# Substitutions in a nanobody against a TetR regulatory protein

The surface this nanobody covers is mostly helical, with an acidic stretch flanked by aromatic and aliphatic side chains and a short loop that carries an arginine. It belongs to the regulatory protein TetR from Parasphaerochaeta coccoides.

Target sequence: MKIDKRITTTRESLKRSLLKIMREEPIFRIAVKDICKRANVSRGTFYLHYRSPYDLLEEIEDELFADIKAVVDKDLGPGPDMVRFFRDILKVLLKHQDTIIVNFSTHGHLRVQATISSLIHDRMVGIWRYEFPDVGFDLLEYAYAFCAGGALGIVNAWGRGGFVENPDDVARLILLLGGGIDTTFAHTKGNWNIRTLQQSEPFHEPQNSPA

Starting nanobody: QVQLVESGGGLVQAGGSLRLSCAASGRTRFIRTMGWFRQAQGKEREFVATIRLKVGITYYTNSVKGRFTISRDDATNTVYLQMNSLKPEDTAIYYCAASEPREGYDYRIPEFYNYWGQGTQVTVSS

A model of the two together, with the target as the first chain:
Amino acid sequence: MKIDKRITTTRESLKRSLLKIMREEPIFRIAVKDICKRANVSRGTFYLHYRSPYDLLEEIEDELFADIKAVVDKDLGPGPDMVRFFRDILKVLLKHQDTIIVNFSTHGHLRVQATISSLIHDRMVGIWRYEFPDVGFDLLEYAYAFCAGGALGIVNAWGRGGFVENPDDVARLILLLGGGIDTTFAHTKGNWNIRTLQQSEPFHEPQNSPA
Amino acid sequence: QVQLVESGGGLVQAGGSLRLSCAASGRTRFIRTMGWFRQAQGKEREFVATIRLKVGITYYTNSVKGRFTISRDDATNTVYLQMNSLKPEDTAIYYCAASEPREGYDYRIPEFYNYWGQGTQVTVSS
């Protein structure tokens, strides 16, 4: 059955309208009538598709998350091309830039960032465990936290600057700045803890607890 | 209206596994989220797990991460909770919940959910 183009255009207009209002107002202060007025859509038409502004926002977020999951499934397989992975993630963020801008505003929520990270975490850590089997669990988790936080910081700067840089260049910058992680993994043997990290020696508490 | 029917509860020894099921029927078109809550005797109902149905994204309370898995079979409108490595502290009545989002979207509070099952008892002996 073909989807009516007017219905698809109506949903997109409602989504754009909600996101524009959210740049100025927290979602709990946004009424259906305000969304409908901006979108030039009747309230009856809104309720054909959505129960509330929260329902509309959840659909907007689900579209972003579905696109992120598709990139993870496509690019984070065995032997991944990390430049392509980051470039493709950044292209998704650019496609959804109105959602990303709202998320970084004073009315934004960290939930979107946490969900994106959760979509990536297990695949990325899994790749590292395969490539660096001698690296301990604690180092992999701190490395992920560092890389994810750094990438998020670069994305925030990119977005606040208006997304002007090419996604491929930003992806290469993320990898350039994160390149020290591979060197750290290559020089680390076995388990370590943050208090005893050294360049050339694996970390073991000298106490006799390992059994 | 939406009706939720749980099954799969019972008695199990610590370290064992159970799989709970929740079948949804009725006007399910606007249900966006389904999840599980539990209530131990003398305690408030607490969040266990939830799934965003369209994208399959899941959330868990910290005490069950790595042990419990929520999933959905889209063909049957059924949500599952696979519970592994069960502990006596997991003993509770488990409730299925479903939401059409109205106000707020904190999946962890009961007020987010519009529909509730009758509950199924899970008992974990030491």
């Amino acid at each position: 059955m073909k989807i009516d183009k007017r219905i698809t255009t109506t949903r997109e207009s409602l989504k754009r309208s909600l996101l524009k209002i959210m740049r100025e107002e927290p979602i709990f202060r946004i009424a259906v009538k305000d969304i409908c007025k901006r979108a030039n859509v009747s309230r009856g038409t809104f309720y054909l598709h959505y129960r509330s502004p929260y329902d509309l926002l959840e659909e907007i977020e689900d579209e972003l998350f579905a696109d992120i999951k598709a990139v993870v499934d496509k690019d984070l397989g065995p032997g991944p091309d990390m430049v392509r992975f980051f470039r493709d993630i950044l292209k998704v963020l650019l496609k959804h830039q109105d959602t990303i801008i709202v998320n970084f505003s004073t009315h934004g929520h960290l939930r979107v960032q946490a969900t994106i990270s959760s979509l990536i975490h297990d695949r990325m850590v899994g790749i590292w465990r395969y490539e660096f089997p001698d690296v301990g669990f604690d180092l992999l988790e701190y490395a992920y936290a560092f890389c994810a936080g750094g990438a998020l910081g670069i994305v925030n700067a990119w977005g606040r600057g208006g997304f002007v840089e090419n996604p491929d260049d930003v992806a290469r910058l993320i990898l350039l700045l994160g390149g020290g992680i591979d060197t750290t993994f290559a020089h680390t043997k076995g388990n370590w803890n943050i208090r005893t990290l050294q360049q050339s020696e694996p970390f073991h508490e000298p106490q006799n607890s390992p059994a | 209206q939406v009706q939720l029917v749980e099954s799969g509860g019972g008695l199990v020894q610590a370290g064992g596994s159970l799989r709970l099921s929740c079948a949804a029927s009725g006007r399910t078109r606007f249900i966006r989220t389904m999840g599980w809550f539990r209530q131990a005797q003398g305690k408030e109902r607490e969040f266990v797990a939830t799934i965003r149905l369209k994208v399959g994204i899941t959330y868990y309370t910290n005490s069950v991460k790595g042990r419990f898995t929520i999933s959905r079979d889209d063909a049957t409108n059924t949500v599952y909770l696979q519970m592994n490595s069960l502990k006596p502290e997991d003993t509770a009545i488990y409730y299925c919940a479903a939401s059409e989002p109205r106000e707020g979207y904190d999946y962890r509070i009961p007020e987010f959910y519009n529909y509730w099952g009758q509950g199924t008892q899970v008992t974990v002996s030491s």

Residues are numbered sequentially along each chain, without an antibody numbering scheme. Every structure and outcome here comes from computational prediction, and none from a laboratory measurement.

At the start, the binder's CDR1 lies against target L48, R51 and the acidic stretch. CDR2 runs from target E58 and D62 to F65, T115 and L119, while CDR3 rests on target Y54, D55 and E58. Each variant is made from the best design so far and compared with it.

## E to R at position 103

Is the variant with E to R at position 103 predicted to bind the target worse? No, about equally.

This CDR3 glutamate only grazes target Y54, and arginine does the same. Neither forms a salt bridge with the target, which may explain why reversing the charge matters so little. The starting design stays in place.

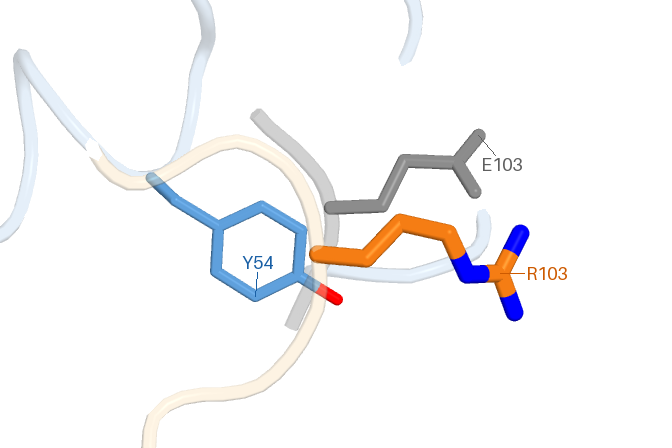
E to R at position 103 beside target Y54, with the old side chain gray, the new one orange and target residues blue. Throughout, dashed lines are the polar contacts of just the one model drawn; the description keeps to bonds found in a majority of the models.

## K to R at position 54

Is predicted binding enhanced by K to R at position 54? Yes, it is enhanced.

The CDR2 lysine only brushes target E59 and D62. Arginine forms salt bridges with target D55 and E59, packs against E59 and hydrogen-bonds to the backbone of D55. Its broad guanidinium group can engage several oxygens at once, which probably suits this acidic stretch.

The pose also shifts. Binder R32 gives up target E59 and bonds to the backbone of H49, while binder R52 loses target E61 and F65. Binder I57 reaches target A66, and framework K65 pairs with target D122. The substitution is carried forward.

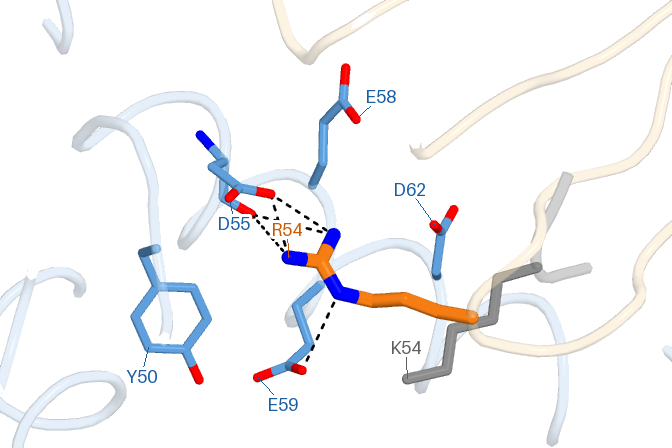
K to R at position 54, with target Y50, D55, E58, E59 and D62.

## R to T at position 102

How does the variant with R to T at position 102 fare against the best design so far? It fares better in the prediction.

The CDR3 arginine has only a glancing contact with target Y54, and threonine sits just as lightly near target R51, S52 and Y54. Nearby, binder P101 gains a backbone hydrogen bond to target S52 and binder F112 packs against target E58, although binder E103 loosens from Y54. A smaller, neutral residue may let the loop settle near the positive target R51. Threonine is kept.

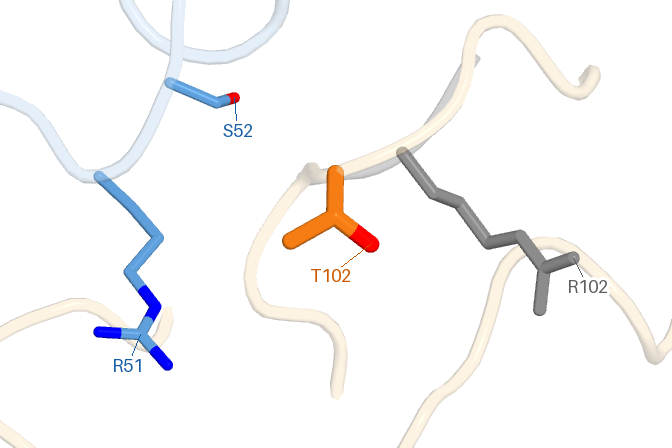
R to T at position 102, with target R51 and S52.

## P to V at position 101

Would P to V at position 101 change the predicted binding? Yes, it becomes much weaker.

This CDR3 proline packs against target Y54, D55 and E58, and its backbone bonds to target S52. Valine loses all of this and merely skims target R51. Binder R32 and F112 also lose packing, and binder R52 comes close to the like-charged target R111. Since valine is similar in size and also nonpolar, the proline ring's shape and backbone restraint probably matter. Proline stays.

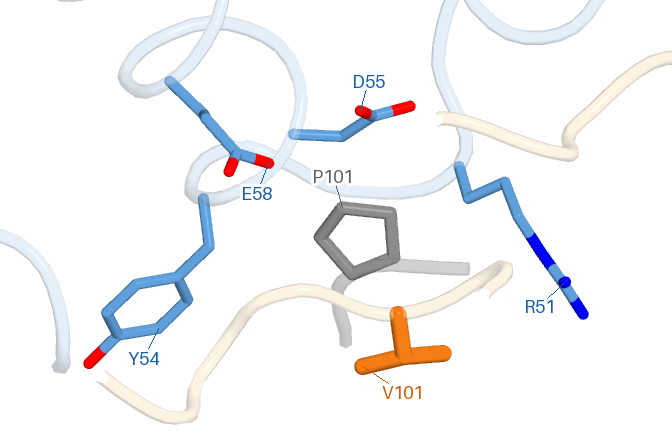
P to V at position 101, with target R51, Y54, D55 and E58.

## Y to R at position 59

Is the variant with Y to R at position 59 expected to bind worse? Yes, worse.

The CDR2 tyrosine packs against target T115, whereas arginine hydrogen-bonds to target S118. Binder R54 gains a salt bridge with target E58, but binder I57 leaves target A66 and binder F112 leaves E58. A long, charged side chain may fit poorly beside this largely uncharged patch. The substitution is dropped.

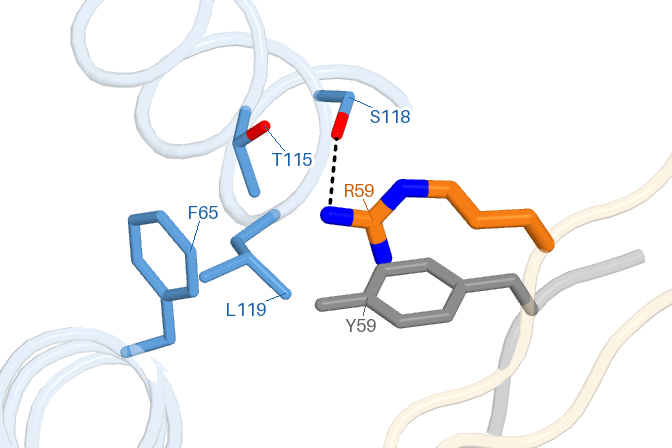
Y to R at position 59, with target F65, T115, S118 and L119.

## P to D at position 101

Does P to D at position 101 enhance predicted binding? No, it greatly diminishes it.

With aspartate in place of the proline that rests on target Y54, D55 and E58, the complex can no longer be modelled with confidence. Losing the ring probably hurts, as with valine, and a carboxylate beside target D55 and E58 may add repulsion. The best design so far is unchanged.

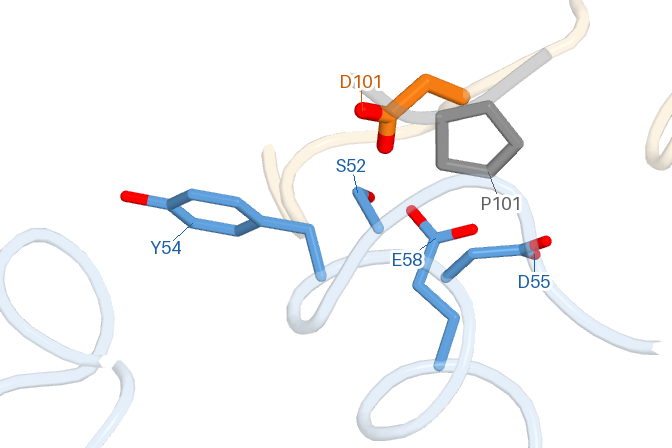
P to D at position 101, with target S52, Y54, D55 and E58.

## Y to A at position 59 and G to W at position 104

How does the variant with Y to A at position 59 and G to W at position 104 compare? It is predicted to fare better.

Alanine gives up the tyrosine's packing on target T115, and tryptophan in CDR3 loses the glycine's faint contact with target Y54. Neither new residue touches the target steadily, so their own contacts do not explain the gain, and neither can be credited alone.

Elsewhere, binder R52 regains target F65, binder R54 pairs with target D62, and binder R27 approaches the like-charged target R51. Binder I57 loses target A66, F112 loses its packing on target E58, and P101 loses its bond to target S52, which therefore seems dispensable. Both substitutions are carried forward.

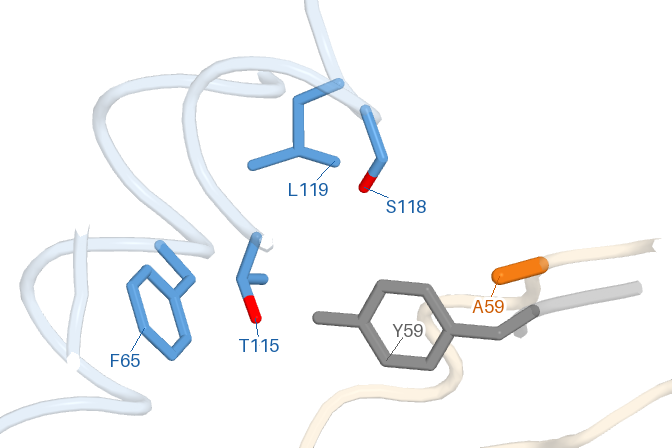
Y to A at position 59, with target F65, T115, S118 and L119.

## E to G at position 103

Would E to G at position 103 leave predicted binding any different? Yes, far weaker.

The glutamate now packs against target Y54, which glycine hardly reaches. Binder R52, K65 and Y105 also lose their packing on target F65, D122 and L110, respectively. Given that arginine was tolerated earlier, this position probably needs a substantial side chain more than a particular charge. Glycine may also make CDR3 too flexible. Glutamate remains.

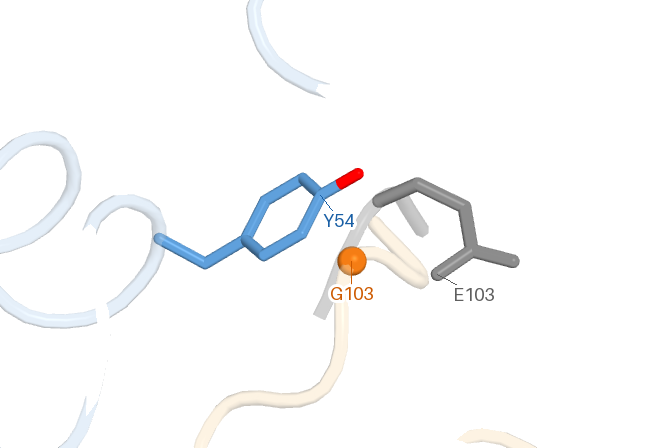
E to G at position 103, with target Y54.

## F to D at position 30

Is the variant with F to D at position 30 predicted to bind worse? Yes, much worse.

This CDR1 phenylalanine lies against target Y50 and R51. With aspartate, the prediction finds no reliable binding arrangement. Although a carboxylate could in principle pair with R51, the site seems to need the broad, flat surface of a ring. The substitution is set aside.

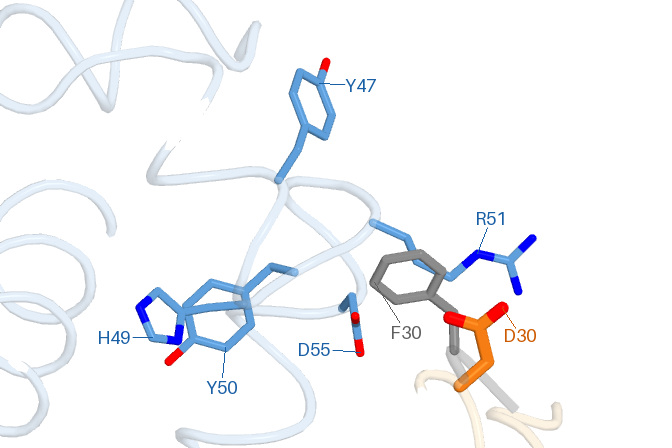
F to D at position 30, with target Y47, H49, Y50, R51 and D55.

## R to T at position 32 and F to S at position 112

Is predicted binding enhanced by R to T at position 32 together with F to S at position 112? No, it is sharply diminished.

The CDR1 arginine bonds to the backbone of target H49 and forms a salt bridge with target D55. Threonine offers only a hydrogen bond to target E58. In CDR3, serine loses the phenylalanine's light touch on E58, and binder Y105 comes off target L110. The missing arginine contacts are a plausible cause, but the two effects cannot be separated. Neither substitution is kept.

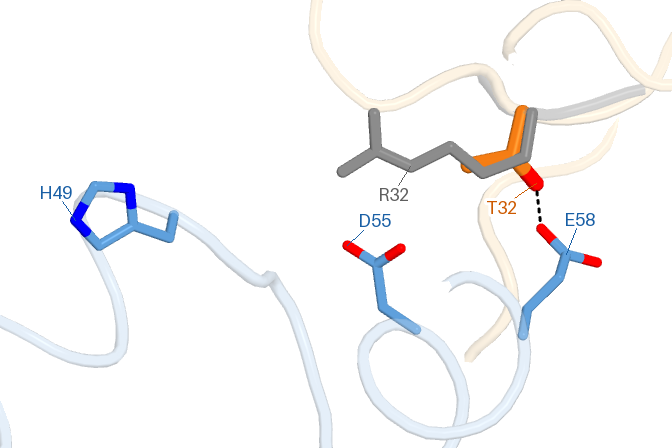
R to T at position 32, with target H49, D55 and E58.

## F to M at position 30

How does the variant with F to M at position 30 fare? It fares far worse in the prediction.

The phenylalanine's packing on target Y50 and R51 again gives way to an uncertain placement of the binder. Methionine is nonpolar but flexible and has no ring, so hydrophobicity alone appears insufficient here. Phenylalanine stays.

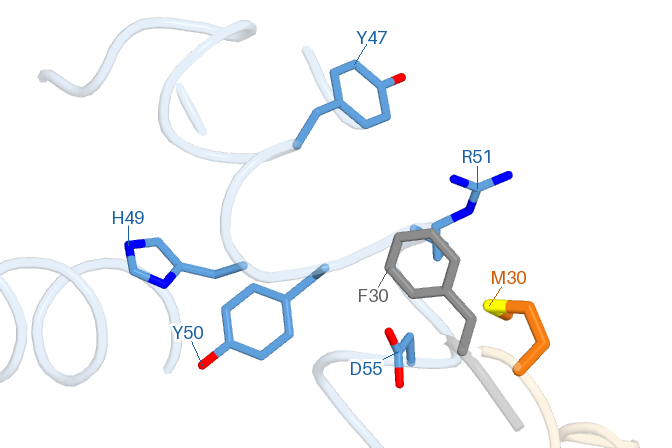
F to M at position 30, with target Y47, H49, Y50, R51 and D55.

## R to K at position 27

Would R to K at position 27 make the binder behave any differently? No, predicted binding is essentially unaltered.

The CDR1 arginine sits near the positive target R51, while lysine makes no lasting contact with the target. That closeness of like charges apparently costs little, and arginine is retained.

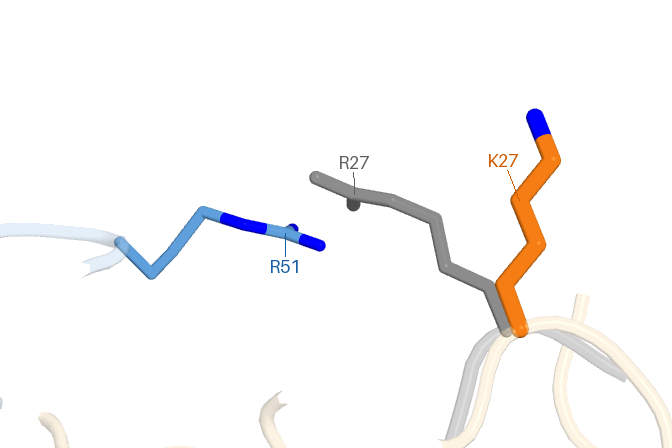
R to K at position 27, with target R51.

## F to W at position 30 and F to E at position 112

Is the variant with F to W at position 30 and F to E at position 112 expected to bind worse? Yes, worse.

Tryptophan keeps the packing on target Y50 and R51 and extends it to H49, consistent with an aromatic preference. Glutamate at position 112 loses the slight contact with target E58, which may repel it. Binder R54 loses its salt bridge with target D62, binder I57 leaves target K69, and binder Y105 leaves target L110. Either substitution could be responsible, and both are dropped.

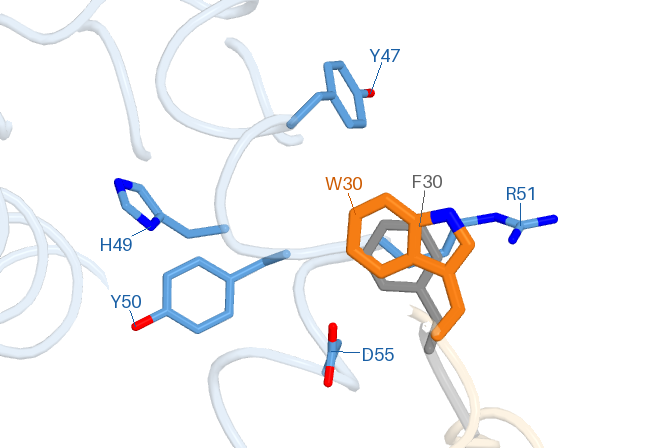
F to W at position 30, with target Y47, H49, Y50, R51 and D55.

## F to Y at position 112

Does F to Y at position 112 enhance predicted binding? No, it diminishes it.

Tyrosine turns a marginal contact with target E58 into a hydrogen bond, but binder R52 loses its packing on target F65. The hydroxyl may disturb the arrangement around E58, which binder R52 also engages. Phenylalanine is retained.

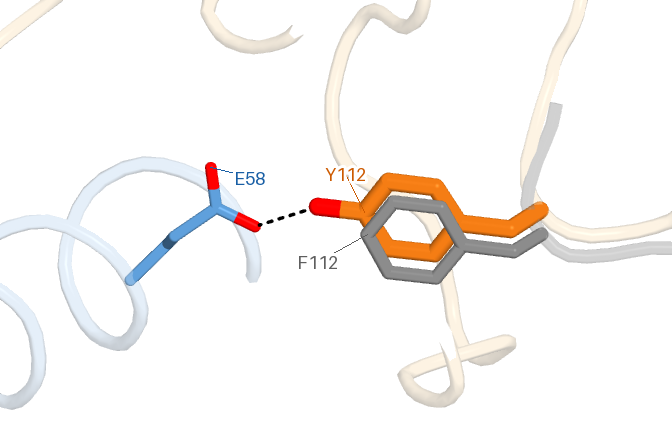
F to Y at position 112, with target E58.

## T to R at position 102 and E to R at position 103

How does the variant with T to R at position 102 and E to R at position 103 compare with the best design so far? It is predicted to fare worse.

At position 102, threonine lightly touches target Y54 and R111, and arginine only Y54. At position 103, arginine packs on Y54 as glutamate does. Binder Y105 gains packing on target E58, but binder R52 loses its salt bridge there, P101 comes off target Y54, and I57 leaves target K69. The earlier single substitutions point toward position 102, though this pair does not isolate it. Neither is kept.

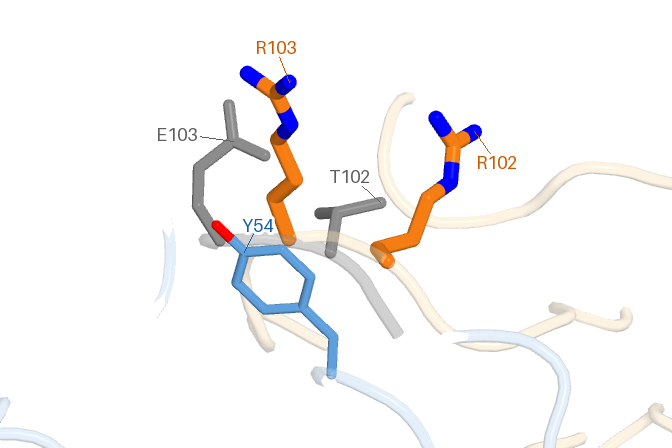
T to R at position 102 and E to R at position 103, with target Y54.

## What this target wants from a binder

The best design overall carries K to R at position 54, Y to A at position 59, R to T at position 102 and G to W at position 104. It is predicted to bind far better than the start, with a confidently modelled interface.

Final nanobody: QVQLVESGGGLVQAGGSLRLSCAASGRTRFIRTMGWFRQAQGKEREFVATIRLRVGITAYTNSVKGRFTISRDDATNTVYLQMNSLKPEDTAIYYCAASEPTEWYDYRIPEFYNYWGQGTQVTVSS

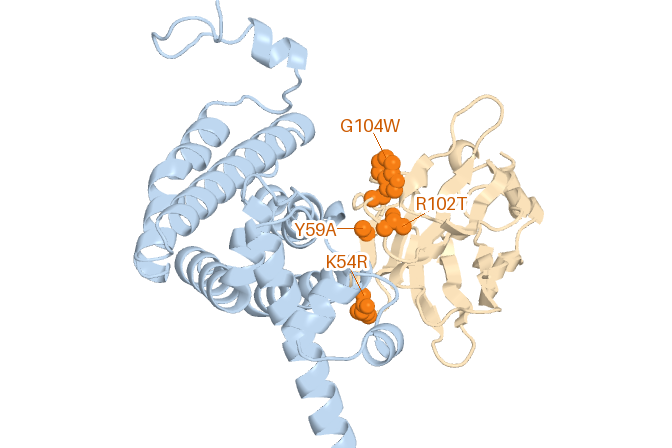
The final complex, with the target pale blue, the binder pale orange and the side chains that differ from the start as orange spheres.

The predictions favor arginines facing the acidic stretch. Binder R54 pairs with target D55, E58, E59 and D62, and outperforms lysine. Binder R32 and R52 join it, though neither is varied alone. Binder V55, I57, K65 and Y105 add contacts that no variant tests directly.

They also favor phenylalanine at binder position 30 against target Y50 and R51, proline at 101 against target Y54, D55 and E58, and a long side chain at 103 against Y54. Small, neutral threonine is preferred at 102 and phenylalanine at 112. Alanine at 59 and tryptophan at 104 are supported only as a pair, while position 27 accepts arginine or lysine.

The changes to avoid, according to the predictions, are removing the ring at binder position 30 or 101, glycine at 103, arginine at 59 or 102, and tyrosine at 112. A new hydrogen bond is a poor guide by itself, since the variants that gain one at 59 or 112 lose packing elsewhere and are predicted to bind more weakly.